Researcher: The target is a GCN5-related N-acetyltransferase from Brachyspira: MCFSNNDFEIKKAQLEDLEEISSLAKRIYLKYNSSLDTDEGINNILTFINHDNILIRTYIDGSLILKAIKNNTIIGFIEIRNYNHISLLFIDDKYFRLGIAKKLFEQVKDMMPSDKYSVNSSDYAIEFYKKLGFVAVYDNIKVENGVHFHPMIF

The starting design is an 87-residue minibinder: MSEERREELREEIKTLARELVKRLKDNEEYVEKFSEIFRDLLENNKVDDEESDEKLEEIQSDEEVGEDDKEIIEELKRVIREFEEEQ

Where do they meet?

Modeller: At a mostly helical patch, where the target's Leu15, Leu55, Ile56, Tyr59 and Ile60 offer hydrophobic surface alongside acidic Glu16, Asp52 and Asp61. The binder covers it with its first two helices and the loop between them. All structures and outcomes here are computed, with nothing measured in a lab.

Researcher: What happens to predicted affinity when Leu42→Arg is introduced into the binder?

Modeller: It rises. In the second helix, leucine rests against only the target's Gly62. Arginine keeps that contact, adds Asp61 and hydrogen-bonds to the backbone of Ile60. A flexible polar side chain probably suits this polar edge better. This mutant becomes the parent, the design on which further edits are made.

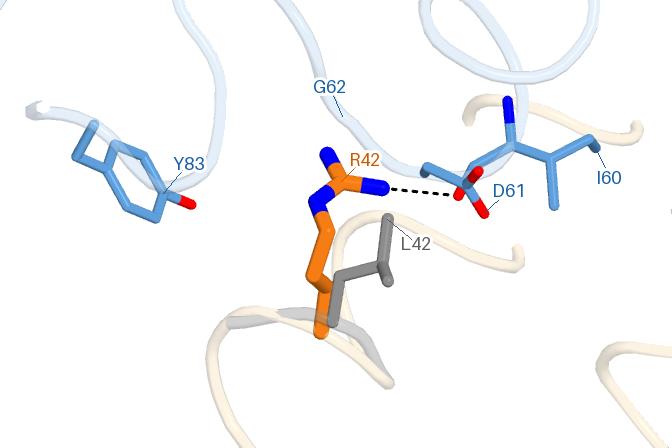
Leu42→Arg, with the old side chain in gray overlaid on the new pose, the new one in orange, and target Ile60, Asp61, Gly62 and Tyr83 in blue. Only one of the repeated predictions is pictured each time, with dashes for its possible hydrogen bonds; only those that persist from model to model count as bonds in the text.

Researcher: What is the expected outcome of Glu28→Lys relative to the parent?

Modeller: Binding is likely improved. Both side chains lean from the second helix onto the target's Leu15, but glutamate puts a negative charge beside target Glu16, whereas lysine forms a salt bridge with it. Either relieved repulsion or the new attraction could account for the gain. The edit is kept.

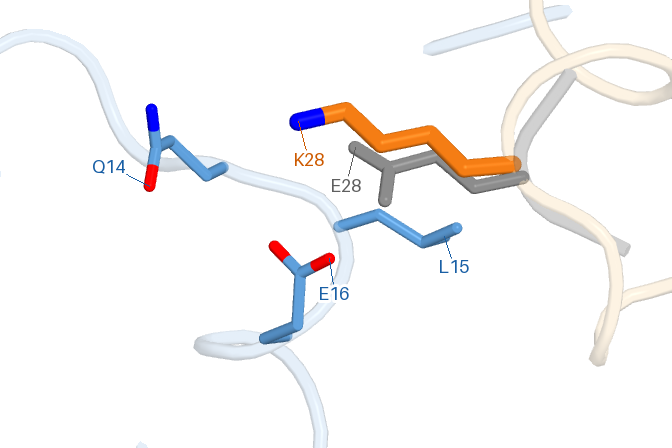
Glu28→Lys beside target Gln14, Leu15 and Glu16.

Researcher: Would Glu64→Asp count as affinity-maturing?

Modeller: No, predicted affinity stays flat. This binder loop position has no lasting contact with the target as either residue. The parent stands.

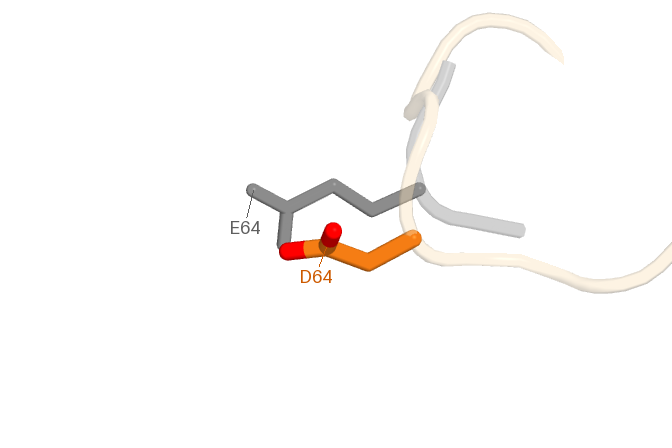
Glu64→Asp, with no target residue near enough to draw.

Researcher: Is Arg42→His deleterious to binding?

Modeller: Yes, it is predicted to be. Histidine hydrogen-bonds to the target backbone at Asp61 instead of Ile60 and loses touch with Gly62. The binder's Ser35 also loses its hydrogen bond to the backbone of target Tyr59. The shorter, stiffer side chain may fit this edge less comfortably. Arginine stays.

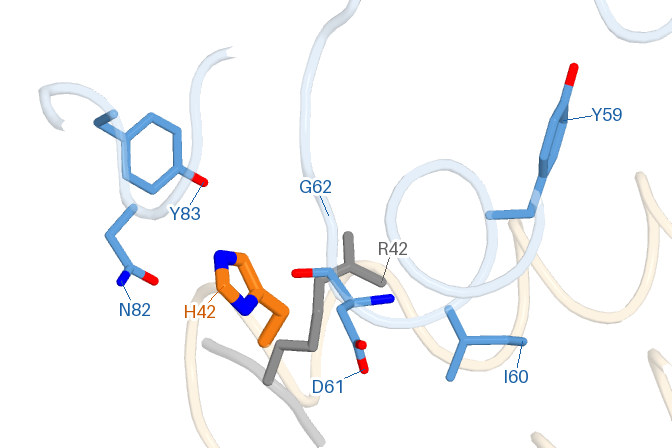
Arg42→His with target Tyr59, Ile60, Asp61 and Gly62.

Researcher: How does affinity respond to Lys28→Ala?

Modeller: It holds steady in the prediction. Alanine gives up the salt bridge to target Glu16 and only grazes Leu15. That suggests the earlier gain here comes mainly from removing glutamate's repulsion, with the bridge adding little. The parent keeps lysine.

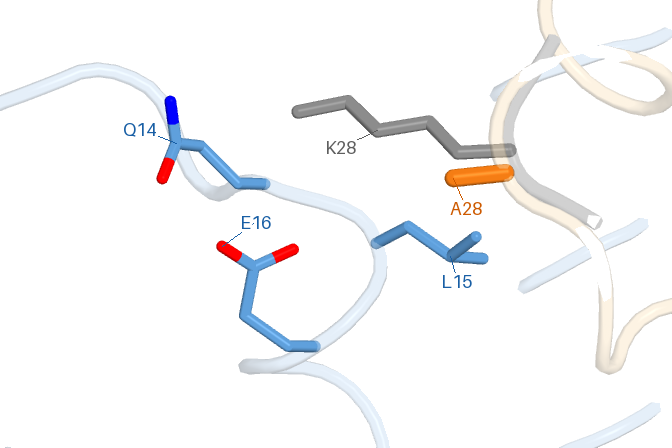
Lys28→Ala beside target Gln14, Leu15 and Glu16.

Researcher: How is Glu43→Trp expected to compare with the parent?

Modeller: Binding is likely impaired. Glutamate, in the second helix, just brushes the target's Tyr83, while tryptophan settles against it. The added contact does not explain the decline, and the edit is dropped.

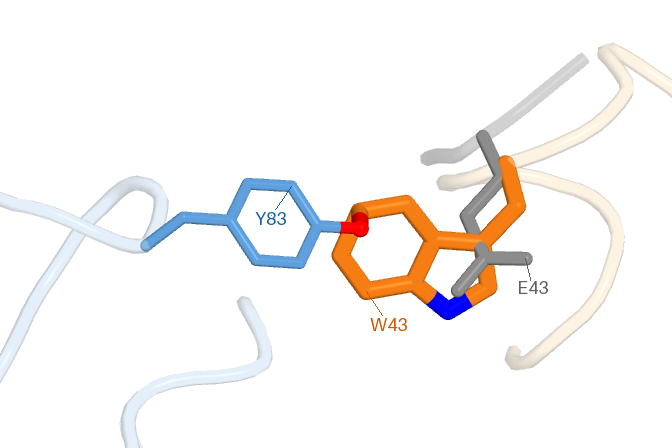
Glu43→Trp next to target Tyr83.

Researcher: Would Lys25→His mature affinity?

Modeller: No, it erodes predicted affinity. From the binder's connecting loop, lysine forms a salt bridge with target Asp52 and lies against Leu55. Histidine retains only the Leu55 contact. Being shorter and mostly uncharged, it presumably cannot replace the pairing with the acid. Lysine stays.

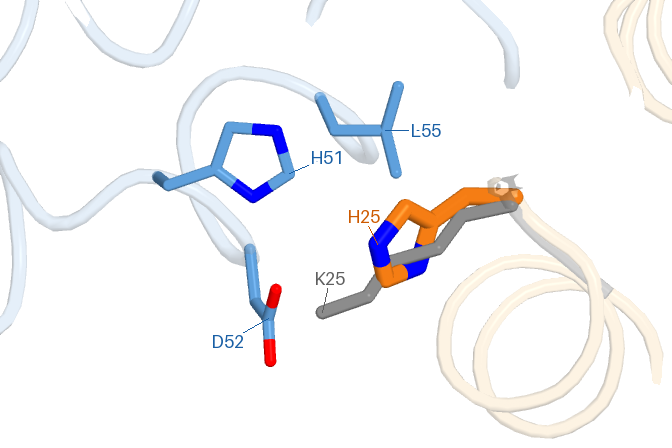
Lys25→His with target His51, Asp52 and Leu55.

Researcher: Does Lys22→Glu harm binding?

Modeller: Yes, the predicted loss is large. In the first helix, lysine lies against the target's Asp52 and Ile56, while glutamate holds no stable contact. Repulsion from Asp52 plausibly pushes it away, costing the hydrophobic contact too. The parent is unchanged.

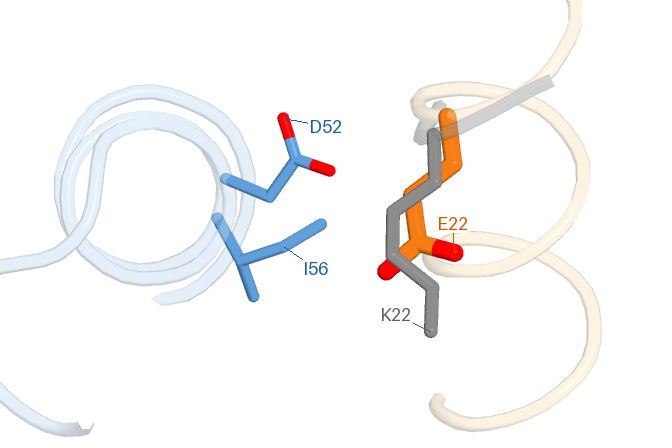
Lys22→Glu with target Asp52 and Ile56.

Researcher: What happens to affinity with Lys22→Val?

Modeller: Predicted affinity rises sharply. Valine touches the same target residues, Asp52 and Ile56, and the binder's neighbouring Val21 now reaches Ile56 as well. A compact hydrophobic side chain seems to let the helix sit more snugly on that isoleucine. This mutant is the new parent.

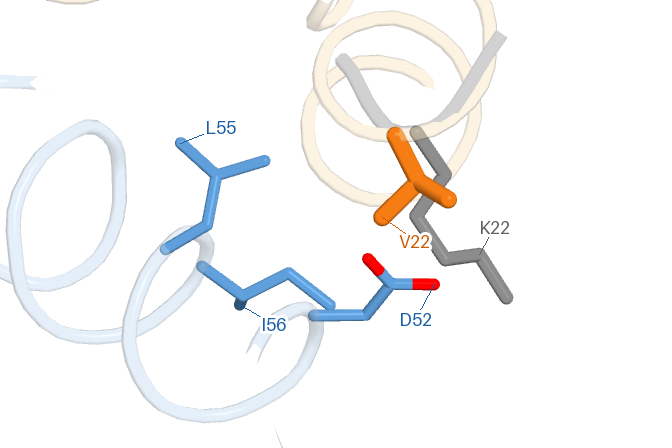
Lys22→Val with target Asp52, Leu55 and Ile56.

Researcher: What is the expected result of Val22→Trp?

Modeller: Binding is likely much impaired. Tryptophan still meets target Asp52 and Ile56, and the binder's Lys25 even gains packing against Asp52, so the contacts alone do not explain it. One reading is that the large ring is too bulky for the fit valine allows. Valine stays.

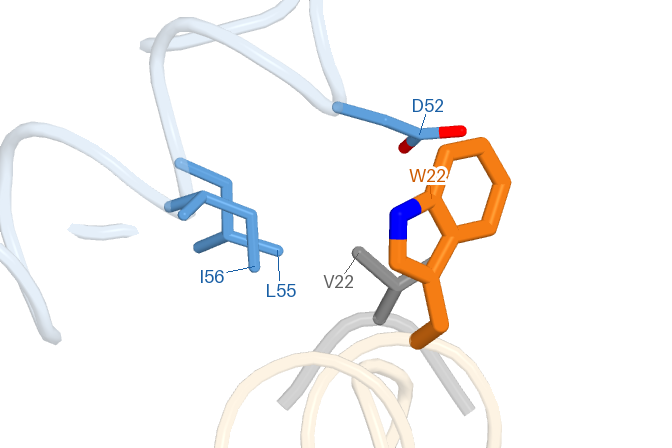
Val22→Trp with target Asp52, Leu55 and Ile56.

Researcher: Is Arg42→Lys an affinity-maturing edit?

Modeller: No, modelled affinity stays flat. Lysine trades arginine's contacts with target Ile60, Asp61 and Gly62 for a hydrogen bond to Asn82. Meanwhile, binder Glu43 gains packing and a hydrogen bond with target Tyr83, and binder Phe38 comes off target Ile60. These shifts may offset one another. The parent keeps arginine.

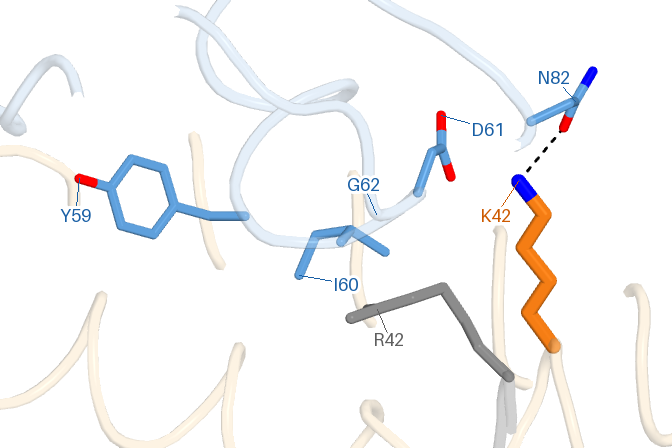
Arg42→Lys with target Ile60, Asp61, Gly62 and Asn82.

Researcher: Is Phe38→Ala deleterious?

Modeller: No, it is predicted to be advantageous. This second-helix position touches the target's Ile60 with either side chain, while binder Val21 loses its contact with target Ile56. Nothing in those contacts accounts for the gain, though the ring may be more bulk than the space beside Ile60 comfortably takes. Alanine is carried forward.

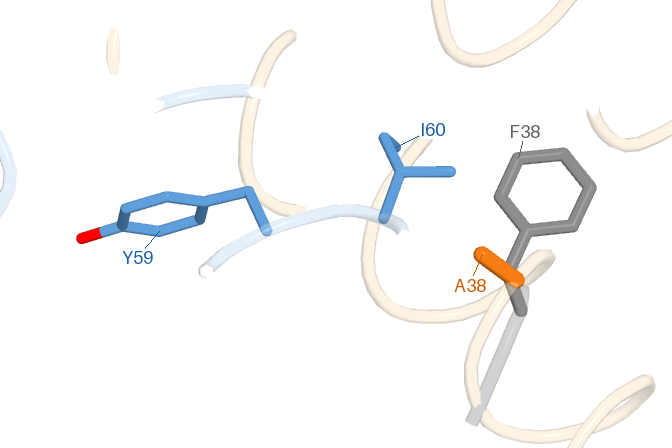
Phe38→Ala beside target Tyr59 and Ile60.

Researcher: What does Val31→Arg do to affinity?

Modeller: Predicted affinity falls. Arginine preserves valine's contacts from the second helix to target Leu15 and Tyr59, but binder Lys28 loses both its Leu15 contact and its salt bridge to target Glu16. Since Lys28→Ala suggests those are dispensable, the likelier cost is a long, charged side chain in a hydrophobic spot. Valine remains.

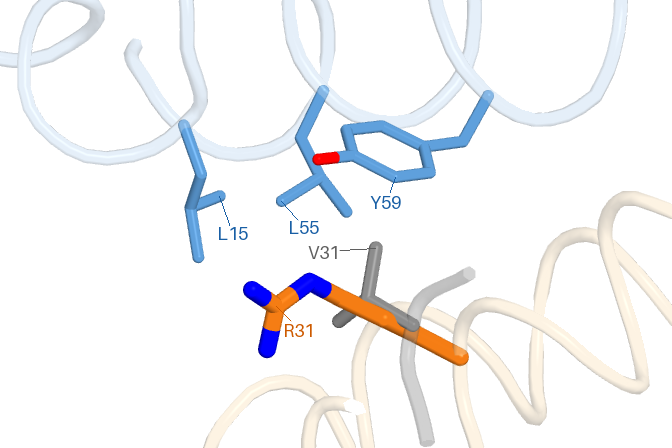
Val31→Arg among target Leu15, Leu55 and Tyr59.

Researcher: How should Arg42→Gln fare against the parent?

Modeller: Binding is expected to be comparable. Glutamine only skims target Asp61, without arginine's hydrogen bond to Ile60 or its contact with Gly62. Those interactions therefore look optional. Arginine, lysine and glutamine share a flexible chain with a polar tip, which leucine and histidine do not offer, and that may be what matters. The parent stands.

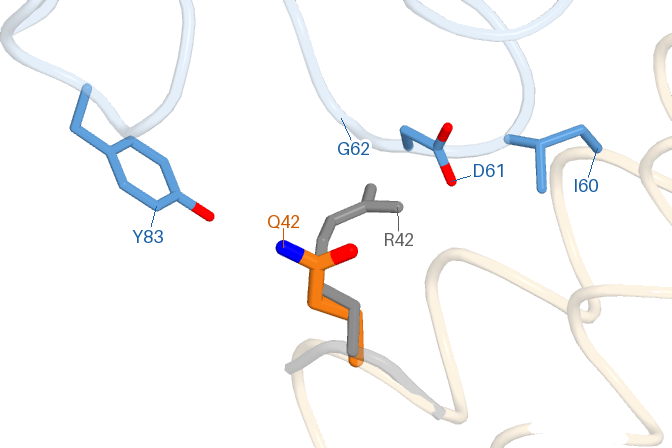
Arg42→Gln with target Ile60, Asp61, Gly62 and Tyr83.

Researcher: Would Arg5→Tyr be considered affinity-maturing?

Modeller: No, computed affinity is about the same. The position lies early in the binder's first helix, where neither side chain consistently reaches the target. The edit is left out.

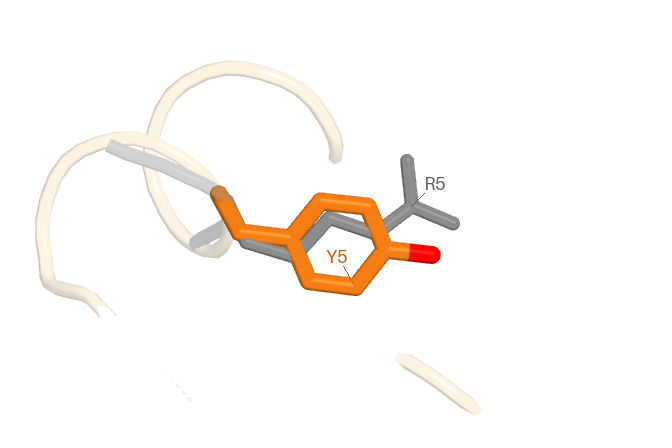
Arg5→Tyr, with no target residue close enough to show.

Researcher: Is Lys25→Arg detrimental to binding?

Modeller: No, it is predicted to be neutral. Arginine reproduces the loop's salt bridge to target Asp52 and its contact with Leu55. Set beside the histidine mutant, this suggests that either long, positive side chain will serve. The parent keeps lysine.

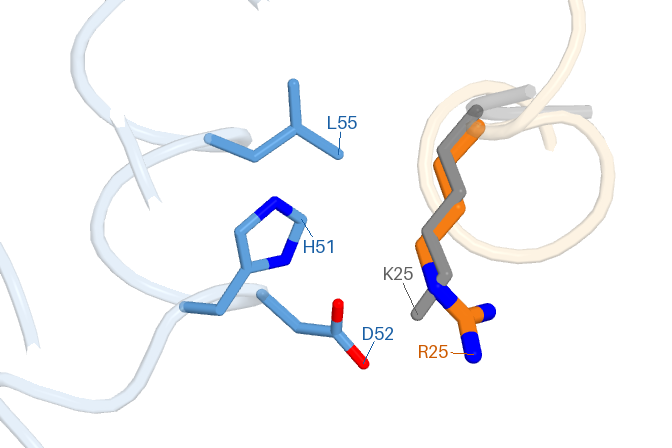
Lys25→Arg with target His51, Asp52 and Leu55.

Researcher: Which design comes out best overall?

Modeller: The one carrying Lys22→Val + Glu28→Lys + Phe38→Ala + Leu42→Arg. It is predicted to bind far better than the start, and its interface is modelled with confidence. Its sequence is: MSEERREELREEIKTLARELVVRLKDNKEYVEKFSEIARDLRENNKVDDEESDEKLEEIQSDEEVGEDDKEIIEELKRVIREFEEEQ

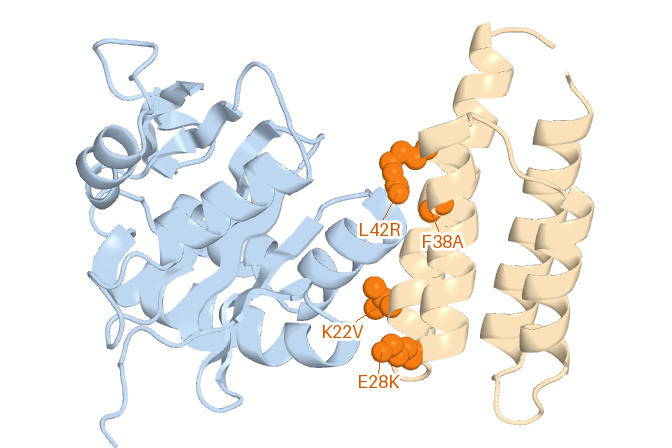
The whole final complex, with the target in pale blue, the binder in pale orange and the side chains that differ from the start as orange spheres.

Researcher: What does this target want from a binder?

Modeller: The predictions favor modestly sized side chains over its hydrophobic patch. Binder Ala17, Val21 and Ala38 gather around target Ile60, Val22 covers target Ile56, and Val31 meets target Leu15 and Tyr59. Binder Arg18 lies across Ile56 and Ile60 and forms a salt bridge with target Asp61, while Ser35 hydrogen-bonds to the target backbone at Tyr59. The roles of positions 17, 18, 21 and 35 rest on modelled contacts alone, since no mutant changes them.

Around that core, the predictions favor a long, positive side chain at binder position 25 to pair with target Asp52, a non-acidic one such as lysine or alanine at 28, and a flexible polar one at 42. They disfavor glutamate facing the target's acids at 22 or 28, bulky aromatics at 22, 38 or 43, histidine at 25 or 42, and arginine at 31. Position 22 is the most sensitive of those edited, and there they favor compact, hydrophobic valine.